# Shaping a minibinder for a cyclophilin-like domain

The target is a bacterial cyclophilin-like domain-containing protein.

Target sequence: MKKMKITANDRHFTANLEENATTAALLSQLPLTLPMLNLYNRELTYRFQQALPANEAHTTGYAVGDIAYWTPRHSLVIFYEQTGEVISNLQKIGHINAGDLKQFRSSRNIKMQFEED

Starting minibinder sequence: SAEGRRVRLAHFNTRNYVQGAKIEIEYWRDEIASGLATEAEKAYYRAEIADAKRRLPHLRRRARRLLRAVRWYRAHD

This is the structural model for those sequences.
Amino acid sequence: MKKMKITANDRHFTANLEENATTAALLSQLPLTLPMLNLYNRELTYRFQQALPANEAHTTGYAVGDIAYWTPRHSLVIFYEQTGEVISNLQKIGHINAGDLKQFRSSRNIKMQFEED
Amino acid sequence: SAEGRRVRLAHFNTRNYVQGAKIEIEYWRDEIASGLATEAEKAYYRAEIADAKRRLPHLRRRARRLLRAVRWYRAHD
């Protein structure tokens, strides 16, 4: 299983990545520094201009710490809170192994660095 | 009641989407103003702003409608 290192401000996180076409495409673009929008008291997100491949997008639940690709707006999403809303068309990319995600509840956008670990 | 709880959740989520649209507009404006974007990127950012602006009045109207329902259930539950 591939791992991705995520850096946000002074903090580091490790994500375990699923093996699928979406993760392969994302890894091929690393390293990335992305200005993540903090939206809906739920998620950090970045909208790519060009779609990534996504063959397994489903309307399923998400968990806090999940990293997903939302196909309708070509979005990389990191969920830091569960708000109870069902979101369609999510391709799971991975999950942050361990970490305190409470810092992201601040409503502030945050620059994040993504590197293959 | 169950309907009262569903209405409160819907109102909460809709208020978050109102704020989210405002955040999107401000963010994309800052990206345009940064001087780092190409003309093609700026055109994309302007389209994102236009989309968020189109969503705002609908979201605000829905939030107002949901707030009236929240108040009704508080008075009658």

Every structure and every effect on binding described here is predicted by computation, not measured.

## The arginine patch and its neighbours

What happens when the binder's second helix takes two swaps together, Tyr45 to Leu and Asp51 to Glu?

Prediction: The candidate ranks worse than the starting design, which remains the template, the best design so far and the basis for the next swap. Binder Tyr45 only grazes target Gln49, while Asp51 forms a salt bridge with target Arg73. Glutamate keeps the charge but adds a carbon, which may misplace it. The candidate has no reliable modelled position on the target, however, and either swap could be responsible.

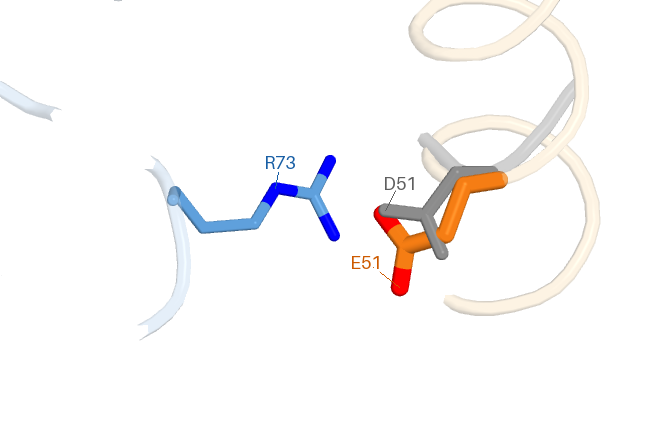
Binder Asp51 to Glu is overlaid on the template's pose near target Arg73, with the old side chain gray, the new one orange and the target blue. Here and below, any dashes link polar atoms that lie close in one sampled model; some don't hold up in repeat predictions, and the text doesn't count them.

How does Glu24 to Arg, on the binder's first helix, fare?

Prediction: This swap is predicted to weaken binding greatly. Glu24 rests against target Leu39 and forms a salt bridge with target Arg47, and with arginine there, no dependable bound arrangement emerges. The likely cause is that a closely fitted acid gives way to a longer, positive side chain that repels Arg47.

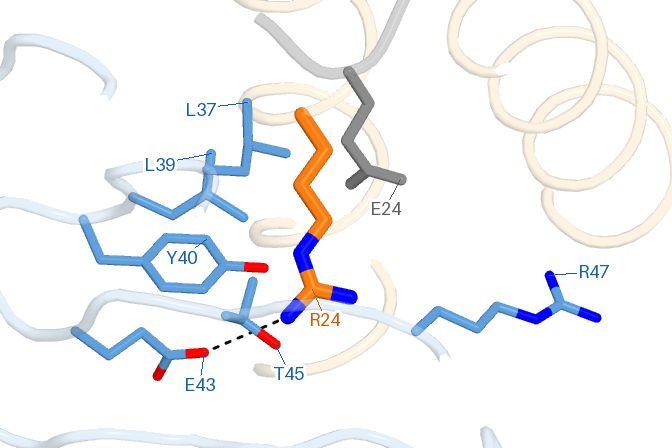
Binder Glu24 to Arg is shown among target residues including Leu39, Tyr40 and Arg47.

What does Glu41 to Leu do on the binder's second helix?

Prediction: It ranks about the same, and the template keeps Glu41. Both side chains only brush target Gln49, which may be why exchanging an acid for a hydrocarbon matters so little. Elsewhere, binder Asn13 gains a hydrogen bond to the backbone of target Thr83, and binder Arg55 is no longer close to the like charge of target Arg73, without a net benefit.

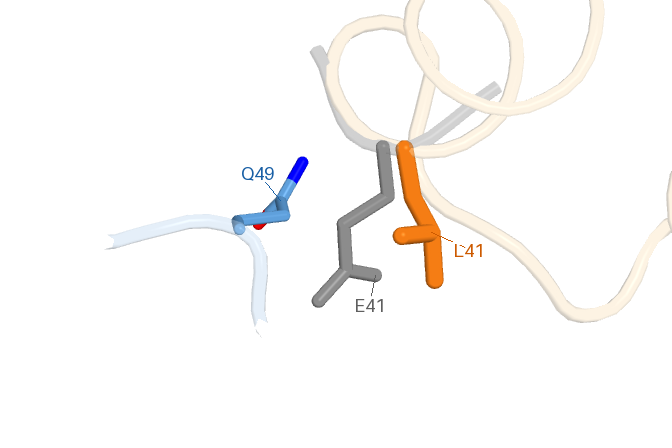
Binder Glu41 to Leu is shown beside target Gln49.

Further along that helix, what comes of Glu48 to Lys?

Prediction: The candidate is expected to be a much weaker binder. Glu48 forms salt bridges with target Arg47 and Arg73, whereas the lysine variant cannot be placed with confidence. Putting a positive charge between these arginines probably creates repulsion, a different matter from simply losing the bridges.

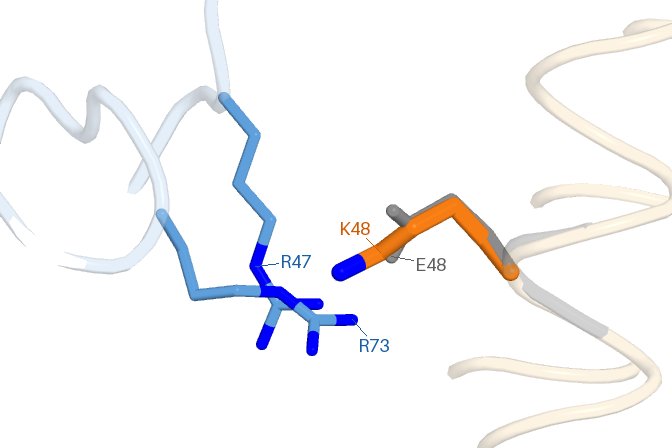
Binder Glu48 to Lys is overlaid on the template's pose with target Arg47 and Arg73.

## Along the strand and loops around target Tyr40

Does Ile23 to Val, on the binder's first helix, make a difference?

Prediction: The modelled interface is essentially unchanged, and Ile23 stays. Valine is one carbon smaller but leans on target Leu39 as isoleucine does, so the extra carbon appears to contribute little.

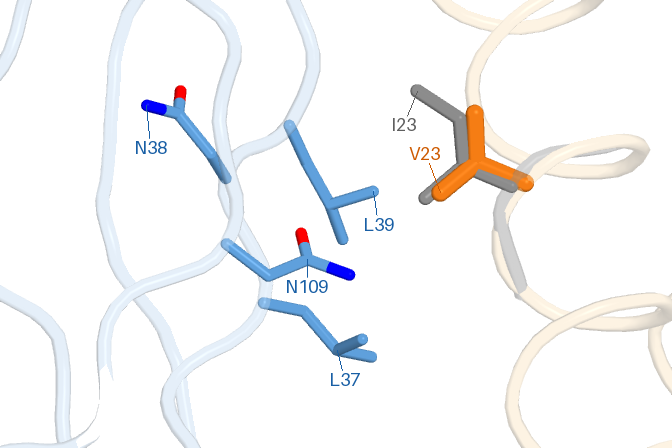
Binder Ile23 to Val is shown with target Leu37, Asn38, Leu39 and Asn109.

What about Tyr17 to Ile on the same helix?

Prediction: The modelled interface deteriorates sharply. Binder Tyr17 lies against target Tyr40 and Glu85 and hydrogen bonds to target Arg42 and Glu85. Isoleucine offers neither a flat ring for packing nor a hydroxyl for hydrogen bonding, which plausibly explains why this candidate finds no convincing fit.

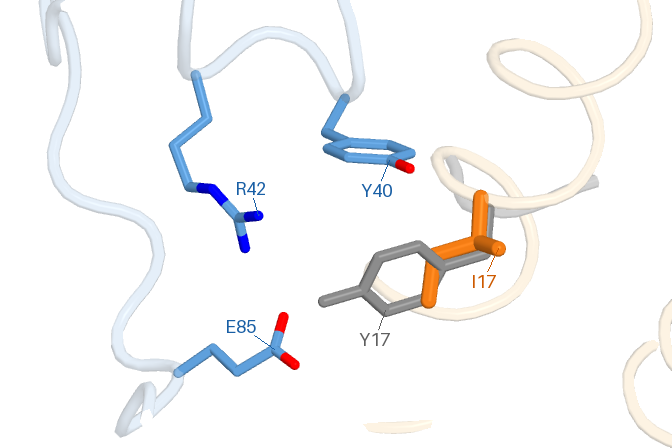
Binder Tyr17 to Ile is shown with target Tyr40, Arg42 and Glu85.

How does the binder respond to Phe12 to Arg on its first helix, combined with Tyr44 to Phe on its second?

Prediction: The candidate ranks far better and becomes the template, carrying both swaps forward. Position 12 has no consistent contact with the target before or after, and Phe44 sits against target Gln49 as Tyr44 does, so that contact needs no hydroxyl. Binder Asn13 also gains a hydrogen bond to the backbone of target Thr83. Arginine may suit a position outside the interface better than an oily ring, but the contacts do not explain so large a gain, and neither swap can be credited alone.

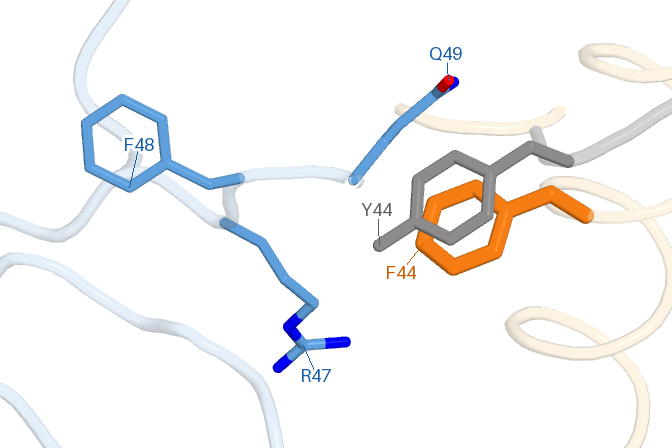
Binder Tyr44 to Phe is shown with target Arg47, Phe48 and Gln49.

What follows from Gly20 to Val in the binder's first helix?

Prediction: A much weaker binder is expected. Gly20 makes only glancing contact with target Leu39 and Tyr40, yet with valine the model cannot settle on a placement. Glycine has no side chain and probably lets the helix approach closely here, leaving no room for a branched group.

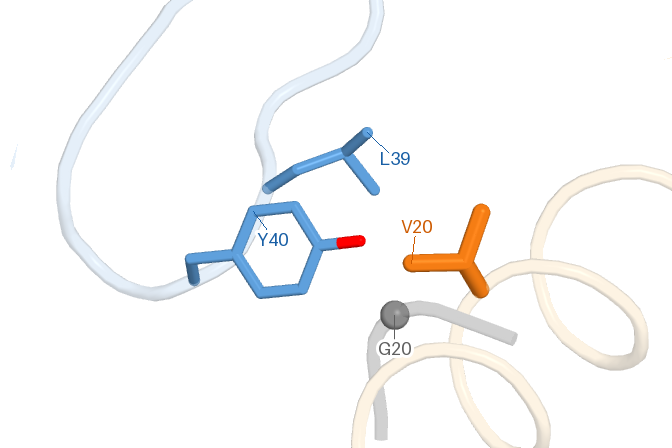
Binder Gly20 to Val is shown facing target Leu39 and Tyr40.

Two turns along, how does Tyr27 to Met compare?

Prediction: It ranks worse, so Tyr27 stays. In this template the tyrosine rests on target Leu37, while methionine reaches target Pro35, Leu37 and Asn109. Binder Asn16 meanwhile loses its packing against target Asn41. Touching more residues need not help: a rigid ring may suit this strand surface better than a flexible chain.

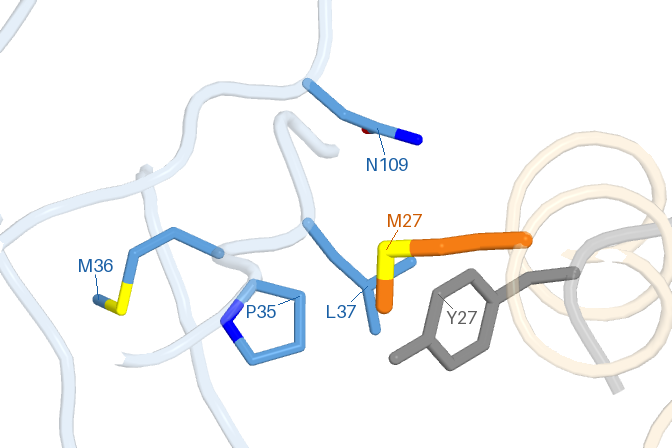
Binder Tyr27 to Met is shown with target Pro35, Met36, Leu37 and Asn109.

What if the first helix instead takes Ile23 to Asp?

Prediction: The swap is predicted to strengthen binding, and Asp23 joins the template. Isoleucine nestles against target Leu39, while aspartate only skims target Asn38 and Leu39, so hydrophobic packing here seems dispensable. The close approach of binder Arg55 to target Arg73 also disappears. Extra negative charge may complement this arginine-rich site, but Asp23 forms no salt bridge, and its contacts leave the gain unexplained.

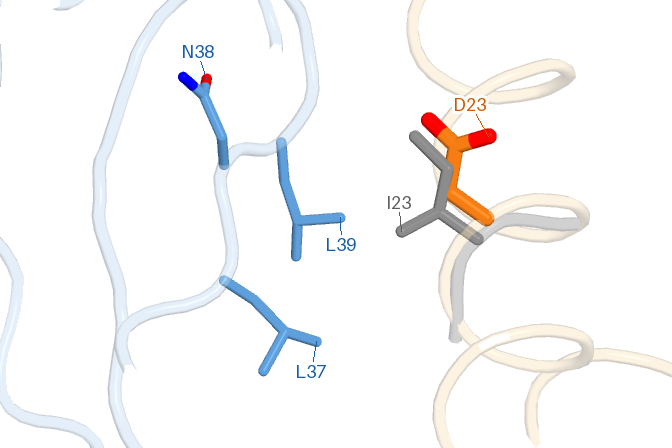
Binder Ile23 to Asp is shown with target Leu37, Asn38 and Leu39.

Where does a candidate with Leu9 to His and Gly20 to Val, both on the first helix, rank?

Prediction: It ranks far worse, and neither swap is kept. In the template, Leu9 lightly touches target Thr83, and Gly20 grazes target Leu39 and Tyr40. The candidate has no trustworthy bound pose. Since Val20 alone is very damaging in the previous template, it probably accounts for this result too, leaving the effect of His9 unknown.

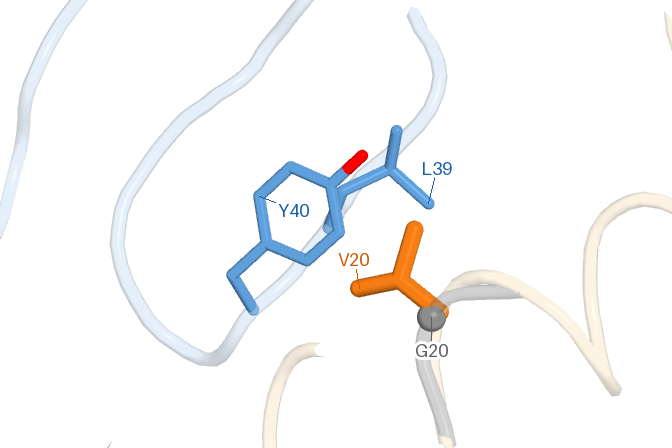
Binder Gly20 to Val is overlaid on the template's pose beside target Leu39 and Tyr40.

What is the effect of Tyr17 to Ala in the binder?

Prediction: It is predicted to weaken binding severely. Tyr17 fits against target Tyr40, Arg42 and Glu85 and hydrogen bonds to the latter two, whereas alanine retains only a faint contact with Tyr40. Binder Asn13 loses its bond to the backbone of target Thr83, and a bond gained between binder Tyr27 and the backbone of target Pro35 does not compensate. Together with the isoleucine result, this suggests the site calls for tyrosine's combination of ring and polar tip.

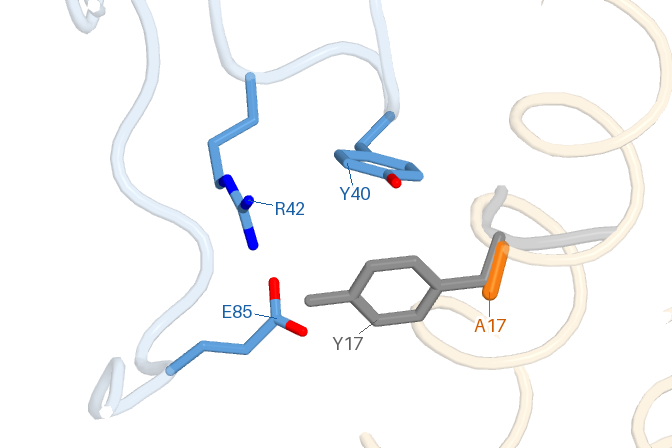
Binder Tyr17 to Ala is shown with target Tyr40, Arg42 and Glu85.

## Where both helices meet target Arg47

How does Glu24 to Asp affect the binder?

Prediction: The modelled interface deteriorates greatly, and Glu24 stays. From the first helix, the glutamate lies against target Leu39, hydrogen bonds to target Tyr40 and forms its salt bridge with target Arg47. Aspartate has the same charge, but the candidate's placement becomes uncertain. Both swaps at this position point to a need for an acid with glutamate's reach.

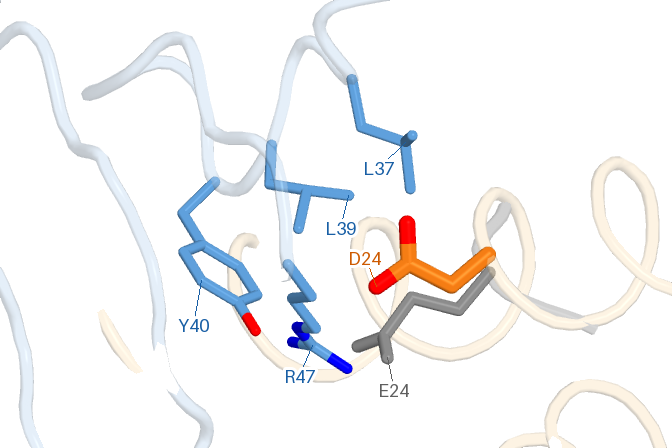
Binder Glu24 to Asp is overlaid on the template's pose with target Leu37, Leu39, Tyr40 and Arg47.

One turn along the helix, what does Trp28 to Phe bring?

Prediction: The modelled interface improves, and Phe28 enters the template. Tryptophan makes no lasting contact with the target, but phenylalanine settles against target Arg47. Binder Glu24 now packs against that arginine too, and binder Tyr27 gains packing and a backbone hydrogen bond at target Pro35. In exchange, binder Asn13 loses its bond to target Thr83, and binder Asn16 its packing against target Asn41. The smaller ring may let this end of the helix seat more snugly.

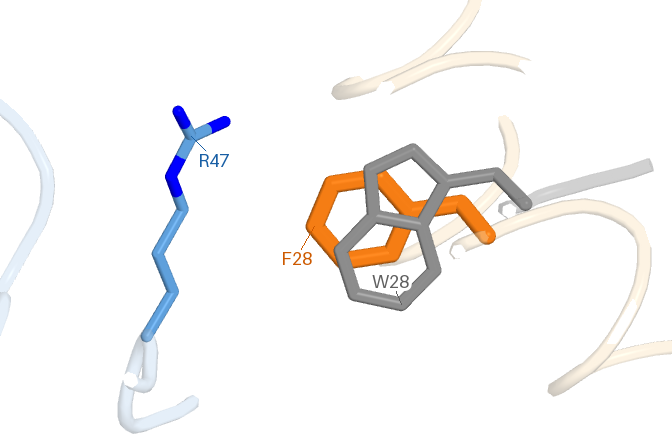
Binder Trp28 to Phe is shown beside target Arg47.

What happens with one swap on each of the two helices, Tyr27 to Ile and Glu48 to Asp?

Prediction: This candidate is expected to be a weaker binder and is not kept. Ile27 still meets target Leu37 but loses tyrosine's packing and hydrogen bond at target Pro35. Asp48 keeps the salt bridges to target Arg47 and Arg73 but no longer packs against Arg73. Binder Glu24 and Phe28 also lose their packing against Arg47, although binder Asn13, Asn16 and Tyr17 gain contacts. Shorter side chains may loosen this region, but the two effects cannot be separated.

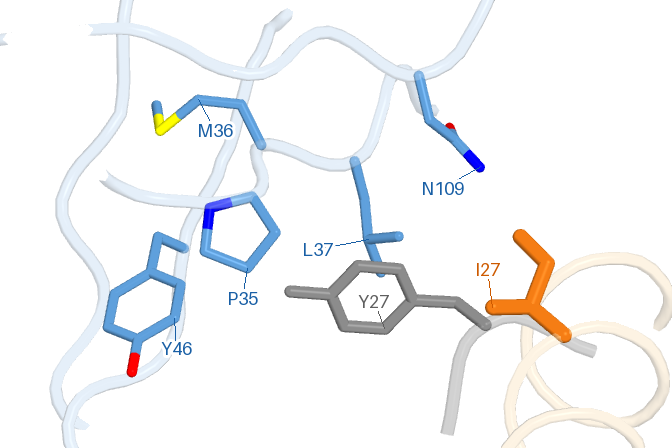
Binder Tyr27 to Ile is shown among target residues including Pro35, Leu37 and Tyr46.

How does Glu48 to Tyr, on the binder's second helix, turn out?

Prediction: It ranks about level with the template, which keeps Glu48. Tyrosine gives up the salt bridges but lies against target Arg47 and Arg73. Aromatic rings can interact favorably with arginine's flat, charged group, which may offset the loss. Other contacts trade off: binder Phe28 reaches target Leu37, for example, while binder Tyr27 lets go of target Pro35. A negative charge thus appears optional at position 48.

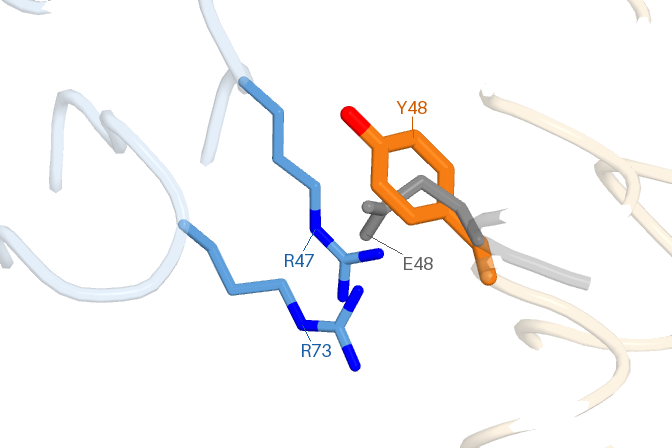
Binder Glu48 to Tyr is shown with target Arg47 and Arg73.

## The interface as a whole

The best design carries Phe12 to Arg, Ile23 to Asp, Trp28 to Phe and Tyr44 to Phe. It ranks far better than the start, and its interface is modelled with confidence.

Final minibinder sequence: SAEGRRVRLAHRNTRNYVQGAKDEIEYFRDEIASGLATEAEKAFYRAEIADAKRRLPHLRRRARRLLRAVRWYRAHD

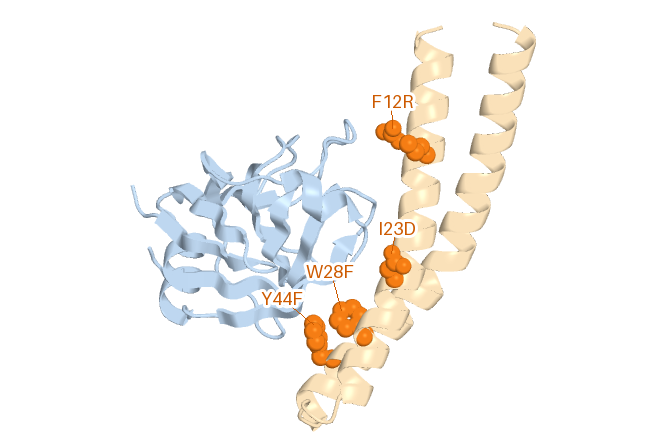
The whole final complex is shown with the target pale blue, the binder pale orange and the side chains that differ from the start as orange spheres.

On the binder's first helix, the predictions favor tyrosine at 17 to engage target Tyr40, Arg42 and Glu85, glycine at 20 where space seems tight, and glutamate at 24 to reach target Arg47. Tyr27 suits target Pro35 and Leu37, and phenylalanine is preferred over tryptophan at 28. Aspartate outranks isoleucine at 23 despite making little contact. Binder Asn16 hydrogen bonds to target Asn41 and the backbone of target Tyr40, though no swap tests its importance.

On the second helix, they favor side chains that complement target Arg47 and Arg73: glutamate or tyrosine at 48, and probably aspartate at 51, which is tested only in a pair. Binder Phe44 lies against target Arg47, Phe48 and Gln49 and is favored in combination with binder Arg12.

The predictions argue against positive charge at 24 or 48, a shorter acid at 24, valine at 20, and aliphatic replacements for the tyrosines at 17 and 27.